Designing a minibinder for a Thorarchaeota Toprim domain protein

The target is a Toprim domain-containing protein from Candidatus Thorarchaeota.

Target sequence: MKKKNMDSLRRKEELHRTPEIKQMKTQKLQNNERALLDILQSLDSKYENLIIVVEGKRDFSVLRNLGVKAPIIKTQSRLPRYRIVEKIVDKAGEKGIVLILTDYDQEGIEICRYLERELELSGVKTLQGVRGRIRKLMANWRCIEEFVSLLERSDSPEASHHQS

Starting binder: QQLSRAQLTEAGEFIFALFIRRLRQNNPARFNALFGGRSSRVAQYRKMQRVRRRFLRAYIAAARNGELTDDDLLAIFEAALAEAEDDDDDDQ

Co-folded model of the target and the binder:
Amino acid sequence: MKKKNMDSLRRKEELHRTPEIKQMKTQKLQNNERALLDILQSLDSKYENLIIVVEGKRDFSVLRNLGVKAPIIKTQSRLPRYRIVEKIVDKAGEKGIVLILTDYDQEGIEICRYLERELELSGVKTLQGVRGRIRKLMANWRCIEEFVSLLERSDSPEASHHQS
Amino acid sequence: QQLSRAQLTEAGEFIFALFIRRLRQNNPARFNALFGGRSSRVAQYRKMQRVRRRFLRAYIAAARNGELTDDDLLAIFEAALAEAEDDDDDDQ
């Protein structure tokens, strides 16, 4: 019989989600994870007029928490896909460059292919190489929201622990 | 071997994209006259979609009647562009 014990679930969650540095589950970024973080944190400075496309709210939030400041358009909406393309084209104007960061599962790849085709027909440049490099650095991760793990490491910007 | 409608659509979309890329690269003034100008970027995208739909419809019909030469494909593309020029006044 499953228990309706919110205190037990909350306690388990707190043990897994302890934000304190000394309770982090993974202490260091692996080499691929450090490279991934470097790419993500350099996007704004490397690409003028950058626009990022993600699937949903969690993806948006993770990128913002990583310090990405570029405009972000979400594909999950009540609008049909061609209306999402219209928003991207409108935001891109003449010089916009679009990075598509939909998830790397079957659905996210299909959305990415659709957007790439429509944007290229409209003369809007997409950063397909950057998406590919990010995919390689993700190893077995498939979802953009998994990038939250990059913020929970001992060598994050909270350097007091790291420098001791 | 006979191609399905889905296969013809995919082939037609590939061919359309090649013609658009070639037009943009080789005759940018014409490309801008057809798709640029006073229209918003959204209006330009909508016009591109109308041209593509006309091209695909004609391409699939023609491909079912026999093999198409490069000249046949170009004629279909040019006809789709001409129809879109007639529609510019309605693209508000």

All structures and changes in binding described here are computed predictions, unconfirmed by measurement.

The starting binder is the first incumbent, or best design so far. Its Ala17, on helix 1, grazes target Leu121, while its Arg41, on helix 3, rests against target Val89 and Gly93 and hydrogen-bonds to the backbones of Gly93 and Ser122. True or false: the A17T+R41K variant is predicted to outperform the incumbent.

Result: True, and it becomes the incumbent. Thr17 packs against Leu121, while Lys41 gives up the Gly93 hydrogen bond but reaches target Glu94. Either mutation may improve the fit.

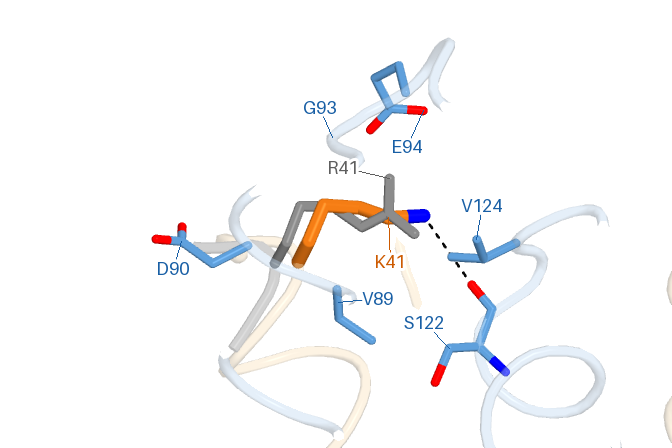
R41K near target Val89, Gly93, Glu94 and Ser122, with the old side chain gray, the new one orange and target residues blue. In every panel, a dashed line is a polar contact in that particular model; the text counts only contacts that most of the models share.

Binder Arg21, on helix 1, forms a salt bridge with target Glu120, and binder Met48, on helix 3, lies against target Leu121. Should I expect R21K+M48Q to boost predicted binding?

Result: No, expect a decline. Lys21 keeps the bridge and Gln48 hydrogen-bonds to Leu121's backbone, but binder Lys41 loses its bond to target Ser122. Giving up nonpolar packing on leucine may contribute, though neither mutation is tested alone.

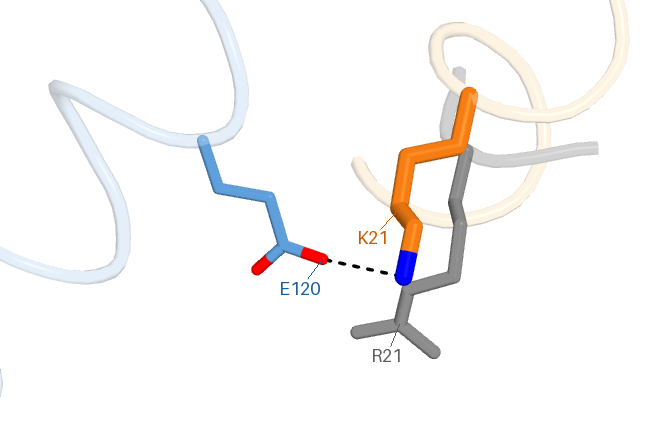
R21K beside target Glu120.

On binder helix 3, Val42 touches target Glu86 and Asp90, while Tyr45 covers target Val85, Glu86 and Glu118, hydrogen-bonding to the last. Does the V42Y+Y45M variant bind more tightly than the incumbent in the model?

Result: No, less tightly. Tyr42 touches only Glu86, and Met45 lies against target Glu86, Val89 and Ser122. Losing Tyr45's ring and hydrogen bond is a plausible cause, as is added bulk at 42.

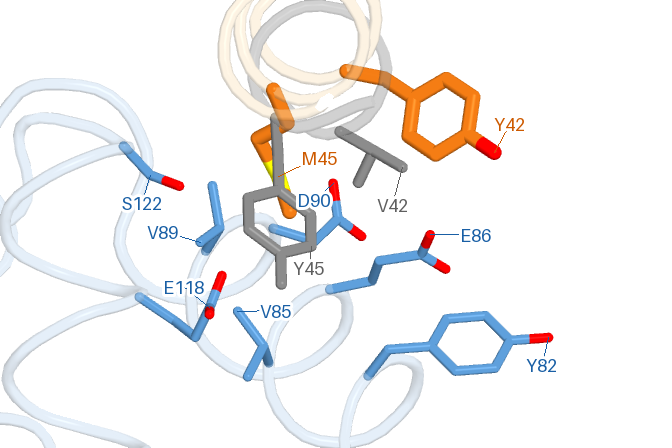
V42Y+Y45M among target Val85, Glu86, Val89, Asp90 and Glu118.

Binder Lys41 contacts target Val89, Gly93, Glu94 and Ser122, and neighboring Val42 meets target Glu86 and Asp90. True or false: K41Y+V42Y would beat the incumbent in computed binding.

Result: False, it would fall far short. The binder shifts, putting Tyr41 on target Val85, Glu86 and Val89 and Tyr42 on target Tyr82. Binder Tyr45 slips off Val85 and Glu86, suggesting that the added rings displace it.

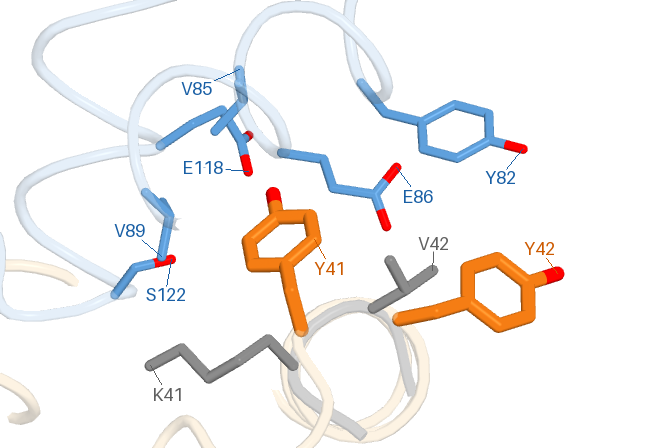
K41Y+V42Y near target Tyr82, Val85, Glu86 and Val89, with the old binder superimposed on the new pose.

Binder Ile20, on helix 1, packs against target Leu121. Binder Arg52, on helix 3, pairs with target Glu118 near the like-charged Arg117. Should I expect I20Q+R52H to strengthen modelled binding?

Result: No, expect a steep decline, with no reliable placement of the binder. Glutamine is more polar than isoleucine, and histidine is shorter than arginine and mostly neutral, so either could undo a useful contact.

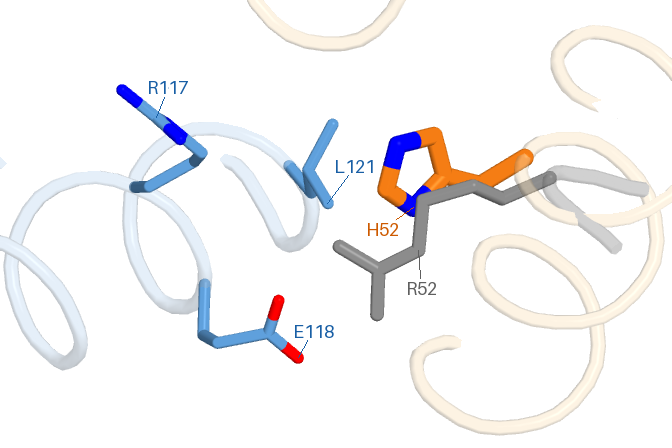
R52H near target Arg117, Glu118 and Leu121.

Binder Arg21 still bridges to target Glu120. Is the R21Y variant predicted to bind more tightly than the incumbent?

Result: No, less tightly. Tyr21 hardly reaches Glu120. This lone mutation suggests that the charge pair is worth keeping.

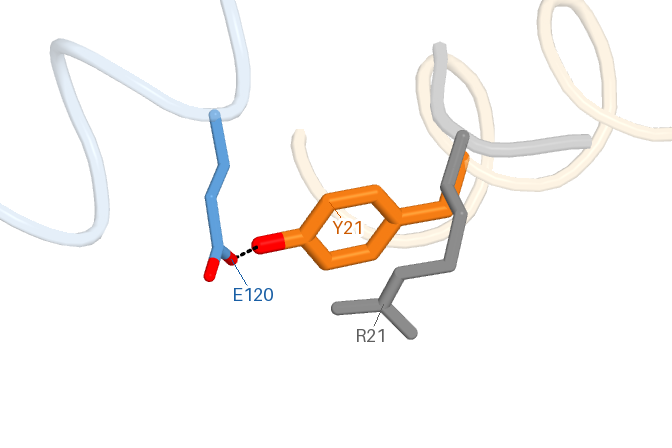
R21Y beside target Glu120.

Binder Met48 rests on target Leu121. True or false: the M48L variant would outperform the incumbent in predicted binding.

Result: True, and it takes over as incumbent. Leu48 packs on the same residue, although binder Thr17 no longer does. Leucine is nonpolar like methionine but less flexible, which may give a steadier fit.

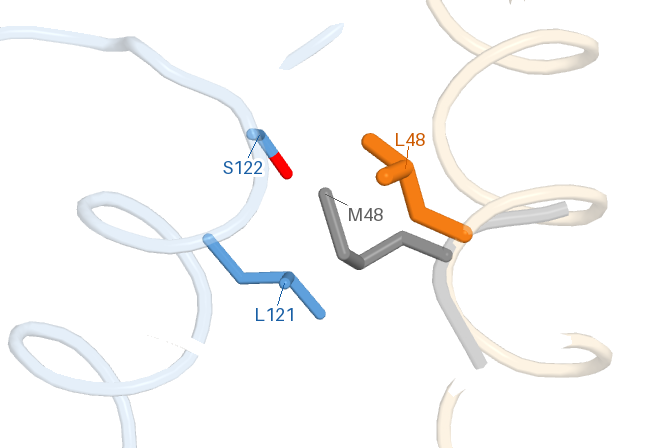
M48L beside target Leu121 and Ser122.

Binder Tyr45 spans target Val85, Glu86 and Glu118, with a hydrogen bond to Glu118. Should I expect Y45R to boost computed binding?

Result: No, expect a large drop. The model cannot place the binder with confidence. Nearby glutamates might seem to invite arginine, but the site apparently depends on tyrosine's shape and hydroxyl.

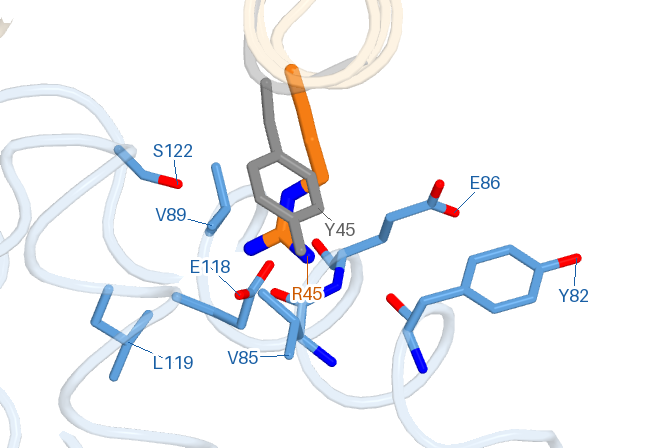
Y45R laid onto the earlier pose, near target Val85, Glu86 and Glu118.

Binder Phe14, on helix 1, has no lasting target contact, while Tyr45 sits on target Val85, Glu86 and Glu118. Does F14D+Y45R bind more tightly than the incumbent in the model?

Result: No, far less tightly. The binder docks differently, with Arg45 hydrogen-bonded to the backbones of target Glu120 and Leu121 and Asp14 making no steady contact. Losing Tyr45 probably explains this.

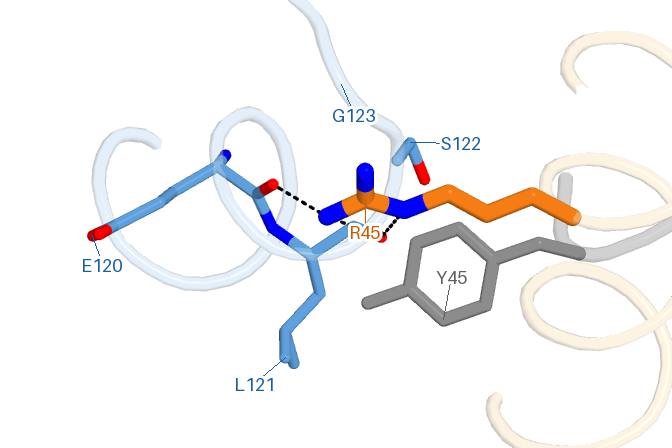
Y45R near target Glu120 and Leu121, with the old binder superimposed on the new pose.

Binder Glu67 lies in a loop without steady target contact, and Tyr45 bonds to target Glu118. True or false: Y45R+E67R is predicted to outperform the incumbent.

Result: False, it would do much worse. In an altered pose, Arg45 again bonds to the backbones of target Glu120 and Leu121. Arg67 finds no partner and seems unable to compensate.

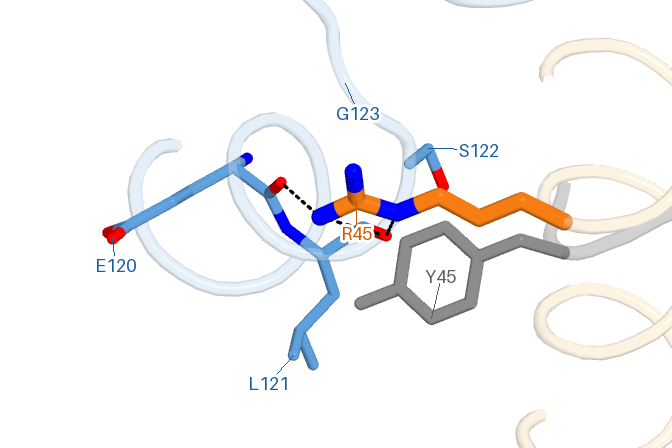
Y45R beside target Glu120 and Leu121, with the old binder overlaid on the new pose.

Binder Glu13, on helix 1, only brushes target Arg117 in the incumbent, while Tyr45 keeps its place by target Glu118. Should I expect E13K+Y45R to improve predicted binding?

Result: No, expect a sharp decline and no dependable pose. Since Y45R alone does the same, this reveals little about Lys13.

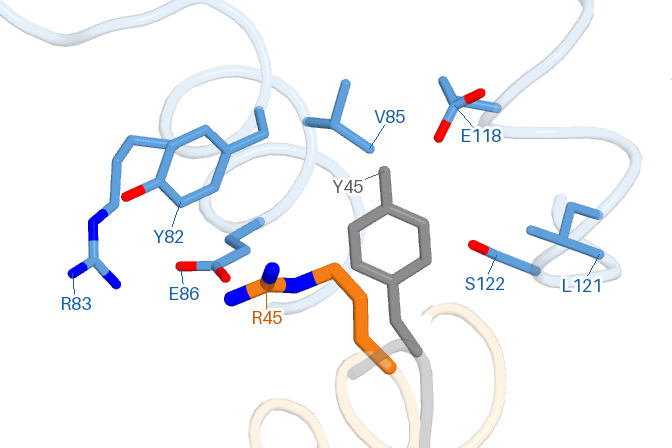
Y45R laid onto the earlier pose, among target Val85, Glu86, Glu118 and Leu121.

Binder Ser4, in a loop, makes no regular target contact, and Glu13 grazes target Arg117. Is S4T+E13K predicted to bind more tightly than the incumbent?

Result: No, about as tightly, so the incumbent stays. Thr4 remains uninvolved, while Lys13 lies against Arg117, where packing may offset the repulsion of like charges.

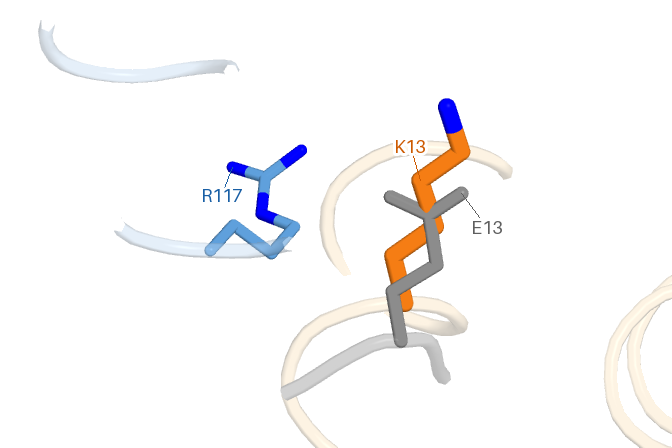
E13K beside target Arg117.

Binder Glu13 is at the fringe of target Arg117, and adjacent Phe14 has no steady partner. True or false: E13K+F14D would outperform the incumbent in modelled binding.

Result: True, and both mutations are carried forward. Lys13 packs against Arg117, Asp14 forms a salt bridge with it, and binder Val42 gains contact with target Val89. Given the tie for S4T+E13K, the new bridge is the likelier cause, though F14D is never tested alone.

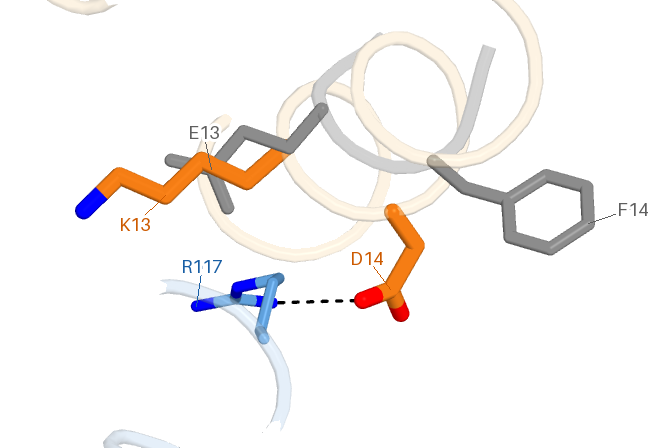
E13K+F14D around target Arg117.

Neither binder Gly66, in a loop, nor Glu78, on helix 4, consistently touches the target. Should I expect G66R+E78D to boost predicted binding?

Result: No, expect essentially no change, and the incumbent stands. Binder Arg24 gains a hydrogen bond to target Ser122's backbone, but both new residues stay off the interface, which probably explains the tie.

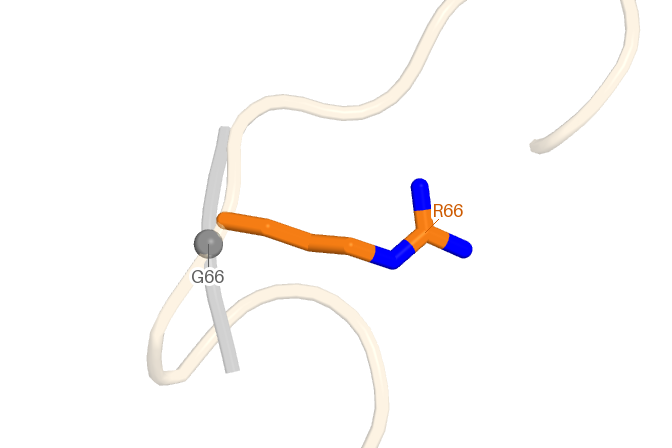
G66R, with no target residue close enough to draw.

Binder Asp72, on helix 4, has no stable target contact, whereas Tyr45 meets target Val85, Glu86 and Glu118. Does Y45R+D72E bind more tightly than the incumbent in the model?

Result: No, much less tightly, and its placement is uncertain. Removing the tyrosine is again the probable cause.

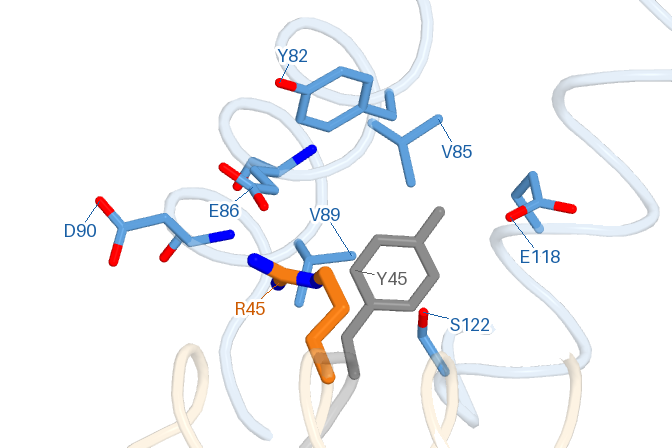
Y45R laid onto the earlier pose, by target Val85, Glu86, Val89 and Glu118.

Binder Arg24, on helix 1, hydrogen-bonds to the backbones of target Glu120 and Leu121, and Val42 touches target Glu86, Val89 and Asp90. True or false: R24L+V42I is predicted to outperform the incumbent.

Result: False, it would badly underperform. The pose shifts, Leu24 has no steady contact, Ile42 leaves Glu86, and binder Lys41 loses a salt bridge to target Glu94. Leucine's side chain cannot donate hydrogen bonds, which may matter, but the larger Ile42 could also contribute.

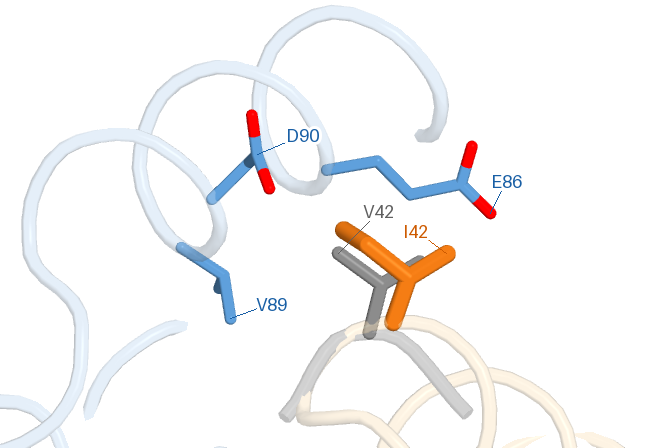
V42I near target Glu86, Val89 and Asp90.

Binder Ile20 leans on target Leu121, and Arg21 pairs with target Glu120. Should I expect I20Y+R21Y to raise computed affinity?

Result: No, expect a decline. Both tyrosines pack on Leu121, with Tyr20 bonding to its backbone and Tyr21 also touching Glu120. However, the salt bridge disappears, binder Phe16 leaves Leu121, and binder Arg24 loses its bond to Glu120. These losses seem to outweigh the gains.

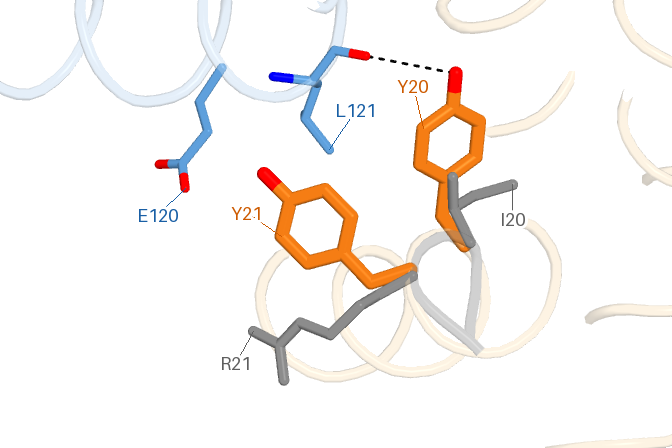
I20Y+R21Y by target Glu120 and Leu121, with the old binder superimposed on the new pose.

The best design carries E13K+F14D+A17T+R41K+M48L. It is predicted to bind far better than the starting binder, with a confidently modelled interface.

Final binder: QQLSRAQLTEAGKDIFTLFIRRLRQNNPARFNALFGGRSSKVAQYRKLQRVRRRFLRAYIAAARNGELTDDDLLAIFEAALAEAEDDDDDDQ

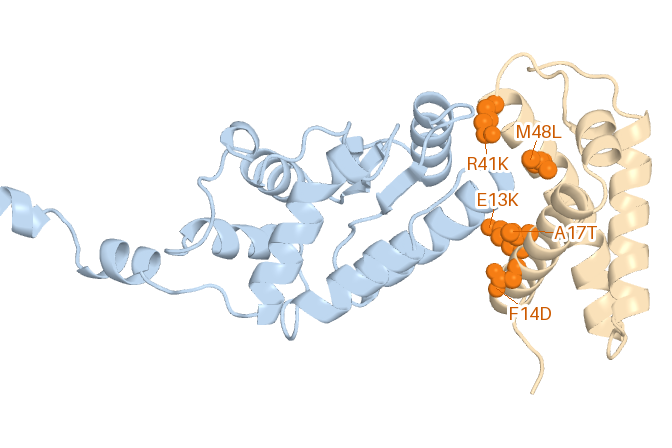
The final complex, with the target pale blue, the binder pale orange and side chains that differ from the start as orange spheres.

The predictions favor a binder whose helices 1 and 3 combine nonpolar packing with well-placed charges. Tyr45 has the clearest support, covering target Val85, Glu86 and Glu118. Binder Phe16, Ile20 and Leu48 give target Leu121 nonpolar neighbors, while small Thr17 and Val42 and slender Lys41 fill out the contact.

Around this core, the favored design pairs binder Glu10 and Asp14 with target Arg117, and binder Arg21, Lys41, Arg46 and Arg52 with target Glu120, Glu94, Glu86 and Glu118, respectively. Binder Arg24 donates hydrogen bonds to the target backbone.

The predictions argue most directly against arginine at binder position 45 and tyrosine at 21. Paired mutations also caution against bulk at 41 and 42, polar residues at 20 and 48, and replacing Arg24 or Arg52. Mutations away from the interface show no predicted benefit.